Tuning a minibinder against a Thermoproteaceae peroxiredoxin

The starting design was an 88-residue minibinder that laid its first strand alongside a strand of the target, a Thermoproteaceae peroxiredoxin, and rested two helices on the neighbouring surface. All structures and binding effects here were computed rather than measured.

Target sequence: MGKAVVLLADNDLARAYHALAIAISAKAMGYDVTLFLTGLGVYIASKRPKTRLIGVPSIARWYVNWKLKKIGAKSVDELAQEALRAGIQIYVDEPVAKMLGVDVLDGVKYGGTMTFVALSREADLVLTF

Starting binder sequence: SKLTINLSREQTALLFIAFIIFNLLRKGDDKENKKEAEALKKELEKQAEKAGETKFARILLENIDKYKDSGISGLDFAFKAVMAAAQN

Co-folded model of the target and the binder:
Amino acid sequence: MGKAVVLLADNDLARAYHALAIAISAKAMGYDVTLFLTGLGVYIASKRPKTRLIGVPSIARWYVNWKLKKIGAKSVDELAQEALRAGIQIYVDEPVAKMLGVDVLDGVKYGGTMTFVALSREADLVLTF
Amino acid sequence: SKLTINLSREQTALLFIAFIIFNLLRKGDDKENKKEAEALKKELEKQAEKAGETKFARILLENIDKYKDSGISGLDFAFKAVMAAAQN
Repeated sequence: MGKAVVLLADNDLARAYHALAIAISAKAMGYDVTLFLTGLGVYIASKRPKTRLIGVPSIARWYVNWKLKKIGAKSVDELAQEALRAGIQIYVDEPVAKMLGVDVLDGVKYGGTMTFVALSREADLVLTF
Repeated sequence: SKLTINLSREQTALLFIAFIIFNLLRKGDDKENKKEAEALKKELEKQAEKAGETKFARILLENIDKYKDSGISGLDFAFKAVMAAAQN
């Protein structure tokens, strides 16, 4: 199977969730998967992950979180840990992570824009969120 | 042969609703889950119309029906649905 690269550039809940979900599924299907985090997306690799729910009122955000629990879906931080355990290579954009003061999970690697470009050139599948 | 997929904010929000619908329906024939899933399908269609994404929403709904009895996880559904959308 081929190589897949997933870019996450924002910490919007729907984007972060699906970047992680698709990375995990692609890995399970036999892809060599790299997840590259830049912008606010670097918060997903934090020891204390932060997400936002863009375009949804605060009450709707509570409903979405409650619904995820009710249907047995994992949280973003549980999915991030699962991705690492599954052997997905997670890179954070180093200058961005340093600027934001993010304390990254063990096993997360530092990279830069050239890391993403190089990975994307070799990938059979590139998804951006 | 490289495939590049970019999901808009609107498409990602629709995918999230579809993910919830899928997880409700994969739990079998619970009548309450079916009622809730039908309500969420209507919300999905409404949001898709507002966003100009009715084709994307149709593909999501077709993939829910295709996979709801297959035993795959919600994460696998999300991947399969995005791949199906990219090929249309």

Binder residues Leu3, Ile5 and Leu7 made backbone hydrogen bonds with the target's Asp124, Val126 and Thr128. Binder helix 1 lay across target residues including Ala14, Tyr17, His18 and Ile71, while helix 4 covered Ala21, Ile22, Ser25 and Met29. Each variant below changed the binder and was compared with the baseline, meaning the best design up to that point.

1. The thing to know about Leu7→Ala is that it left predicted binding about the same. This strand position kept its backbone hydrogen bond to target Thr128 and still touched Phe129. Main-chain pairing needs no long side chain, which probably explains the tolerance. The starting design remained the baseline.

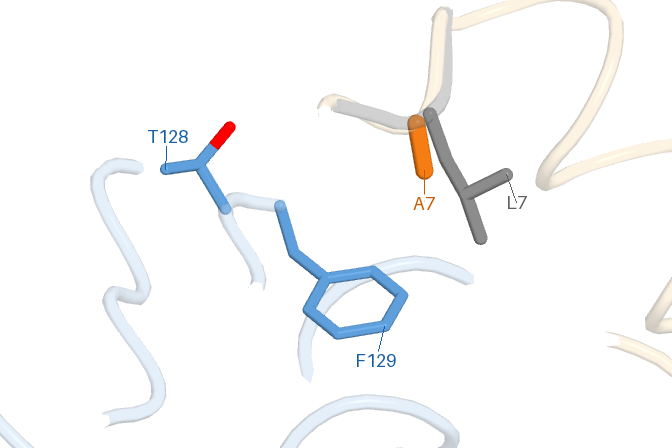
Leu7→Ala beside target Thr128 and Phe129, with the old side chain gray, the new one orange and target residues blue. The close-ups each come from a single predicted structure, whose polar contacts are dashed; a bond that most other predictions lack is treated as absent in the text.

2. After Leu75→Ile, modelled binding was essentially unchanged. In helix 4, leucine had packed against target Ala21, Ile24 and Leu79. Isoleucine, which branches closer to the backbone, no longer reached Leu79, apparently at little cost.

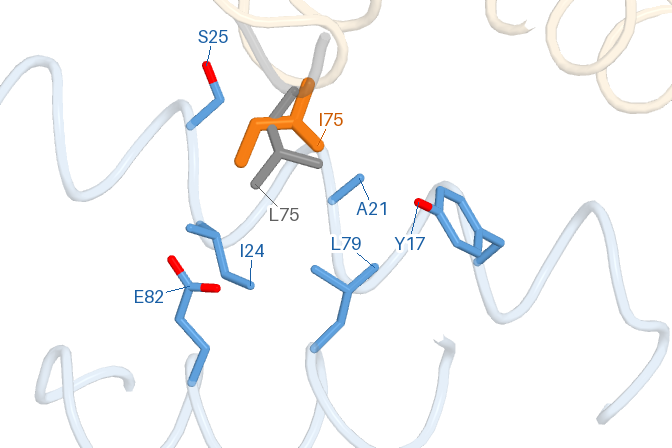
Leu75→Ile with target Ala21, Ile24 and Leu79.

3. Leu3→Asn + Glu36→Gln seemed to hurt predicted binding. Asparagine preserved the strand pairing but lost leucine's hydrophobic contact with target Leu125. In helix 2, neutral glutamine gave up glutamate's salt bridge to target Lys67. Either loss could have contributed, and neither change was kept.

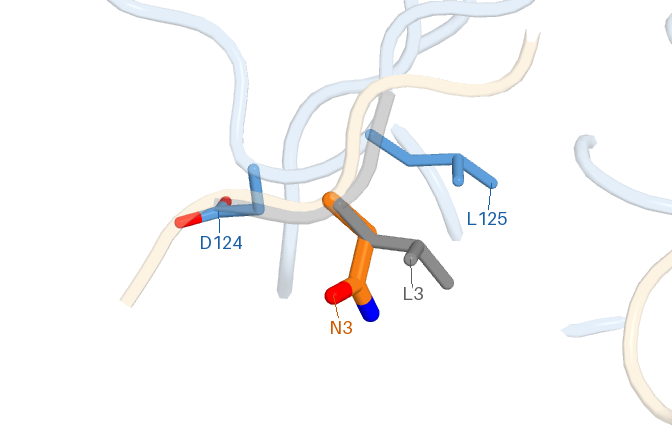
Leu3→Asn next to target Asp124 and Leu125.

4. A quick look at Arg9→Asp + Phe19→Trp showed a large drop in predicted binding. Both sit in helix 1. Aspartate formed a salt bridge with target Arg15, which arginine had only grazed, and tryptophan added Leu68 and Ile71 to phenylalanine's target partners, Tyr17 and Ala73. However, binder Leu7 lost its hold on target Thr128 and Phe129, and binder Phe16 left target Leu13. The bulkier ring may have shifted the binder enough to unzip the strand's end, though the pair was not separated.

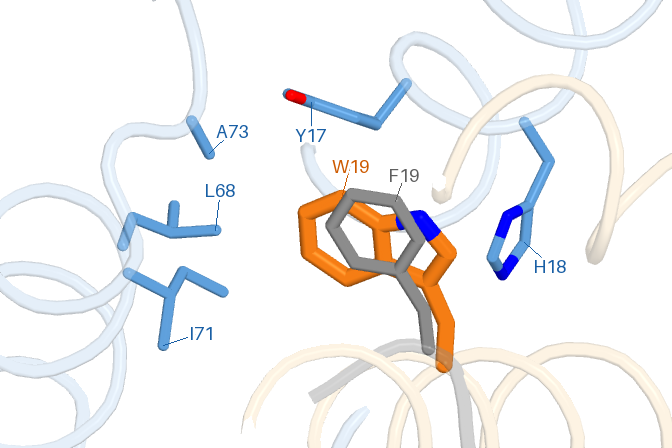
Phe19→Trp among target Tyr17, Leu68, Ile71 and Ala73.

5. The main point about Thr4→Ile + Asn6→His is that it strengthened the predicted interaction. Isoleucine lay against target Val126 as threonine had, but offered a fully hydrophobic side chain well suited to a strand. Histidine kept asparagine's hydrogen bond to target Thr128 and added one to that residue's backbone. Either could have firmed up the strand edge, and both were carried into the new baseline.

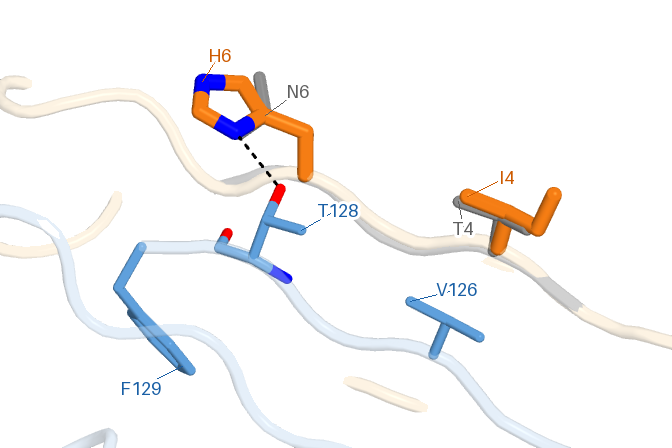
Thr4→Ile + Asn6→His along target Val126, Thr128 and Phe129.

6. Following Leu3→Tyr, computed binding stayed about level. Tyrosine held the backbone bonds to target Asp124 and Val126 but did not pack against Leu125. That contact therefore looked dispensable, which pointed suspicion in variant 3 toward the lost salt bridge, without clearing asparagine.

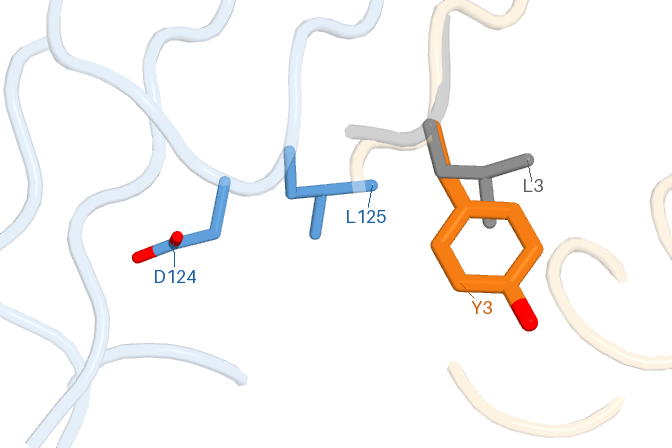
Leu3→Tyr near target Asp124 and Leu125.

7. Thr12→Gln + Phe16→Tyr appeared to weaken modelled binding. In helix 1, glutamine gained a hydrogen bond to target His18 but lost threonine's contacts with Ala14 and Phe129. Tyrosine kept phenylalanine's partners and added target Leu13. Meanwhile binder Ile4 came off target Val126, and binder Leu7 off Thr128 and Phe129. As in variant 4, extra bulk on this helix may have pried the strand loose. The pair was discarded.

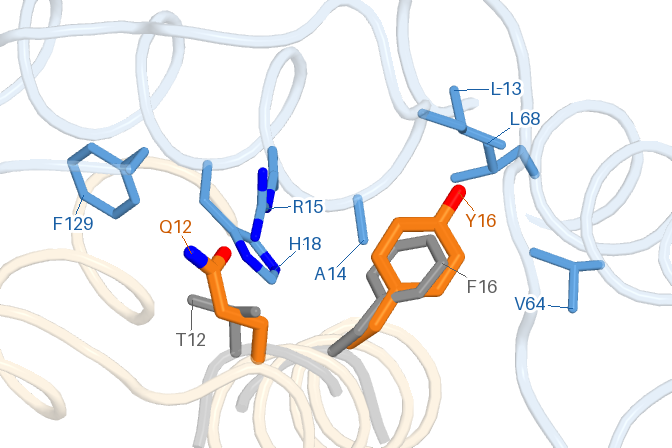
Thr12→Gln + Phe16→Tyr with target Leu13, Ala14, Arg15, His18 and Phe129.

8. A check of Ser1→Thr + Leu75→Trp gave much weaker predicted binding. The terminal residue only brushed target Asp124 in either form. Tryptophan kept leucine's contacts, reached target Lys74 and Glu82, and hydrogen-bonded to Tyr17. Those additions do not explain the drop. An indole too large for the site is a plausible cause, but it was not tested alone.

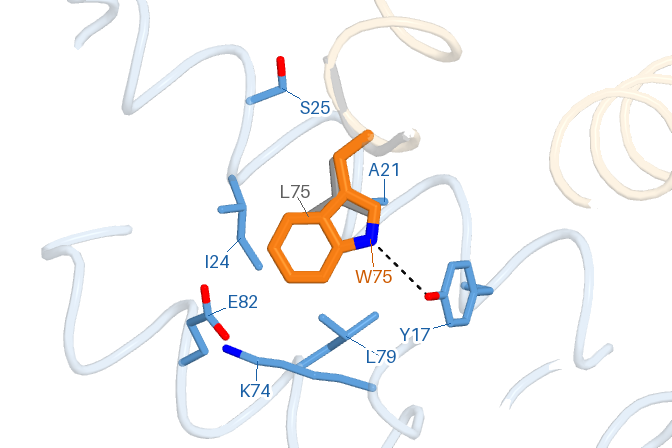
Leu75→Trp among target Tyr17, Ala21, Ile24, Lys74, Leu79 and Glu82.

9. What matters about His6→Asn + Leu75→Asn is that it hardly moved predicted binding. Restoring Asn6 removed the extra bond to the backbone of target Thr128, and binder Ile4 slipped off Val126. Asn75 touched only target Ala21, while binder Ala78 picked up target Ile22. This made it hard to credit histidine alone for variant 5. The baseline kept His6 and Leu75.

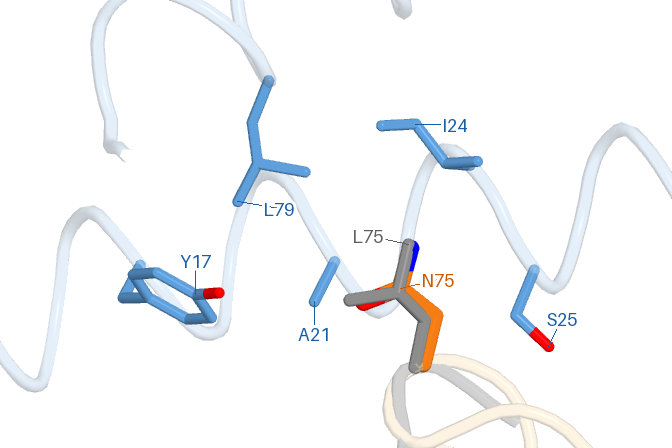
Leu75→Asn facing target Ala21, Ile24 and Leu79.

10. With Leu75→Glu, expected binding was roughly unchanged. Glutamate retained target Ala21 but lost Ile24 and Leu79, and binder Ala78 again met target Ile22. Burying a charge is usually costly, so this position probably lay near the solvent-exposed rim.

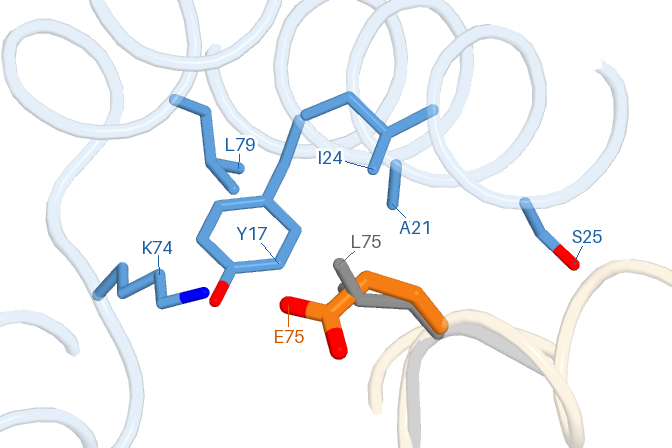
Leu75→Glu with target Ala21, Ile24, Lys74 and Leu79.

11. Ile20→Tyr + Leu75→Met seemed not to matter for predicted binding. In helix 1, tyrosine kept isoleucine's packing against target Lys67 and Ile71 and added a hydrogen bond to Lys67. Methionine held target Ala21 and Ile24 but not Leu79. An exposed hydrogen bond competes with water and may have added little.

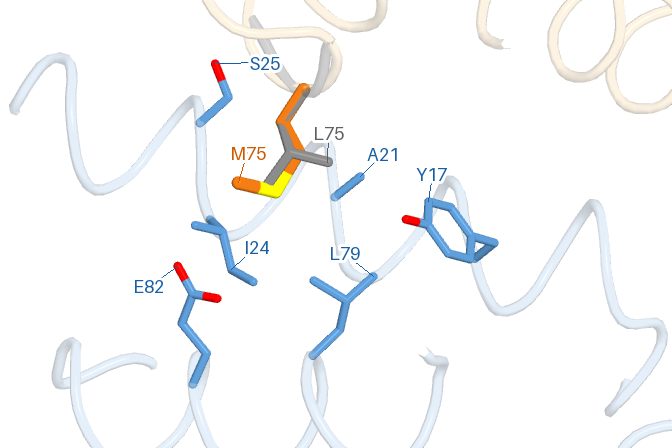
Leu75→Met beside target Ala21, Ile24 and Leu79.

12. A look at Leu3→Val found it about neutral for modelled binding. Valine, a good strand former, kept both the backbone pairing and the contact with target Leu125. The smaller hydrophobe apparently did the same job as leucine.

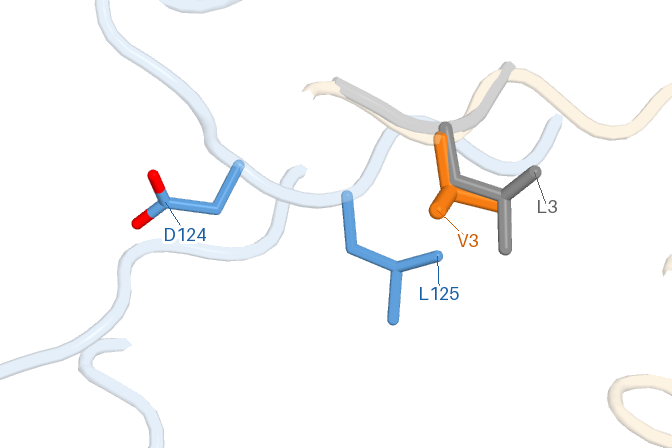
Leu3→Val against target Asp124 and Leu125.

13. The takeaway from Leu3→Arg + Phe16→Ser is that predicted binding held about steady. Arginine kept the strand pairing without touching target Leu125. Serine traded phenylalanine's broad packing against target Ala14, Tyr17, His18, Val64 and Leu68 for a hydrogen bond to His18, and binder Lys80 reached target Met29. Unless the changes offset each other, the ring contributed less than its footprint suggested.

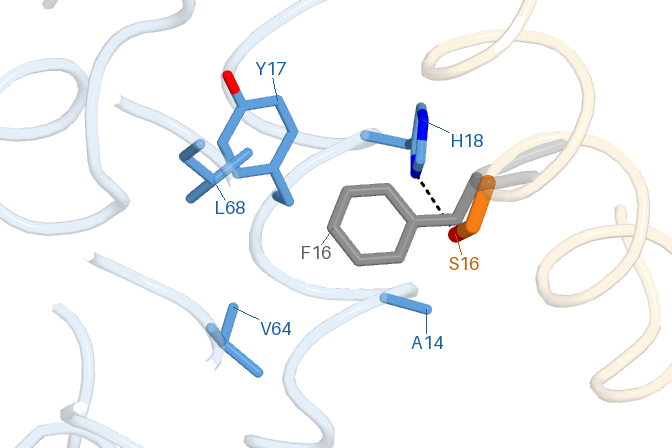
Phe16→Ser with target Ala14, Tyr17, His18, Val64 and Leu68.

14. After Leu7→Ile + Phe19→Glu, computed binding was reduced. Isoleucine preserved leucine's contacts. Glutamate hydrogen-bonded to target Tyr17 and His18 but lost Ala73. Since position 7 had tolerated alanine, the likelier culprit was a charge, costly to strip of water, replacing the ring on a largely hydrophobic patch. Neither change was retained.

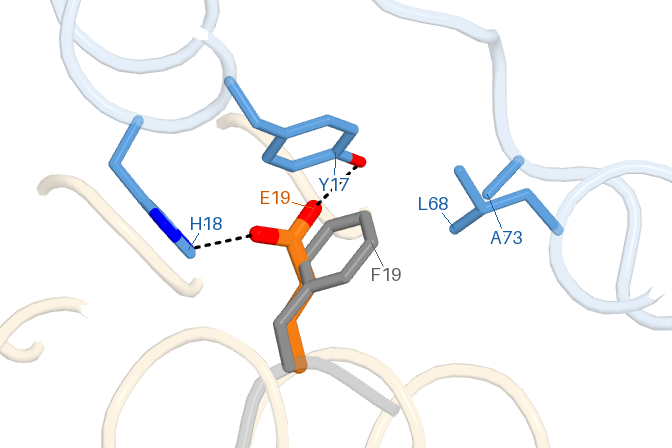
Phe19→Glu among target Tyr17, His18, Leu68 and Ala73.

15. Arg9→Glu + Asp76→Ser looked harmful to predicted binding. In this baseline's model, Arg9 formed salt bridges with target Asp10 and Asp12, despite lying near the like-charged Arg15. Glutamate lost these and only skimmed target Ile54. In helix 4, serine lost aspartate's hydrogen bond to target Ser25. Either loss could account for the result, and the baseline stood.

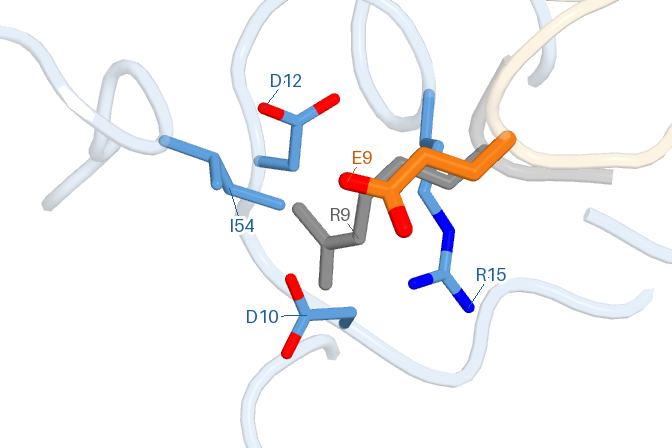
Arg9→Glu with target Asp10, Asp12, Arg15 and Ile54.

16. A check of Phe16→Met showed better predicted binding. Methionine stayed against target Ala14, Tyr17 and His18 while giving up Val64 and Leu68. A flexible, helix-friendly hydrophobe may have filled this spot with less strain than a rigid ring. That reading also fits the neutral pair containing serine and the weaker pair containing tyrosine. Met16 joined the baseline.

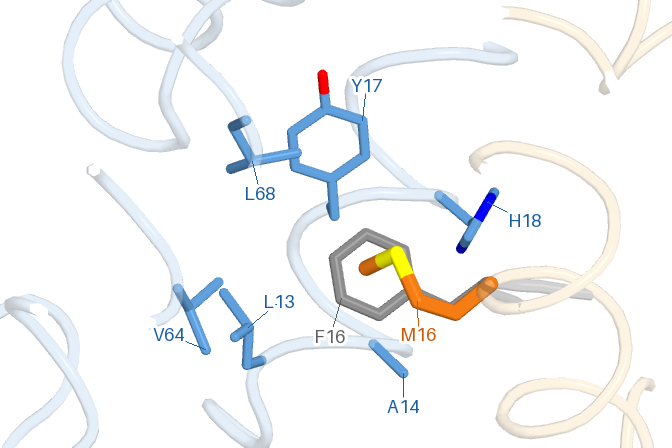
Phe16→Met with target Ala14, Tyr17, His18, Val64 and Leu68.

17. The point to note about Glu10→Ala is that it left the predicted interaction much as it was. Neither side chain at this helix 1 position made steady contact with the target, so there was little to gain or lose. Neighbouring binder Arg9 stopped packing against target Arg15, to no evident effect. Glu10 stayed.

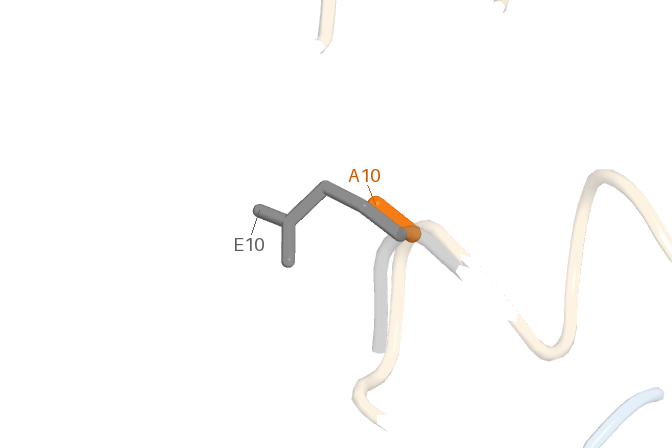
Glu10→Ala, with no target residue close enough to be drawn.

The best design was variant 16, carrying Thr4→Ile + Asn6→His + Phe16→Met. It was predicted to bind better than the starting design, and its interface was modelled with confidence.

Final binder sequence: SKLIIHLSREQTALLMIAFIIFNLLRKGDDKENKKEAEALKKELEKQAEKAGETKFARILLENIDKYKDSGISGLDFAFKAVMAAAQN

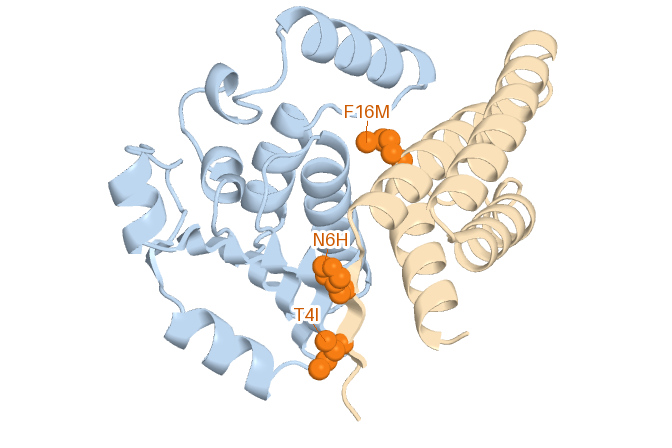
The whole final complex, with the target pale blue, the binder pale orange and side chains that differ from the start shown as orange spheres.

For this target, the predictions favored an intact strand pairing from binder positions 3, 5 and 7 to target Asp124, Val126 and Thr128, with Ile4 and His6 together between them. Side chains at 3 and 7 were fairly forgiving. On helix 1 they favored a flexible hydrophobe at 16 against target Ala14, Tyr17 and His18, with small Thr12 and aromatic Phe19 retained. Binder Phe79, Val82 and Met83 supplied the hydrophobic face of helix 4, though they were never varied, while position 75 accepted medium-sized residues whether polar or not.

The predictions also leaned toward keeping binder Arg9 near target Asp10 and Asp12, Glu36 opposite Lys67, and Asp76 against Ser25. They argued against tryptophan at 19 or 75, glutamine at 12 with tyrosine at 16, and acidic residues at 9 or 19, although all this evidence came from paired changes. Extra contacts were a poor guide to predicted binding, especially when they came at the expense of the strand pairing.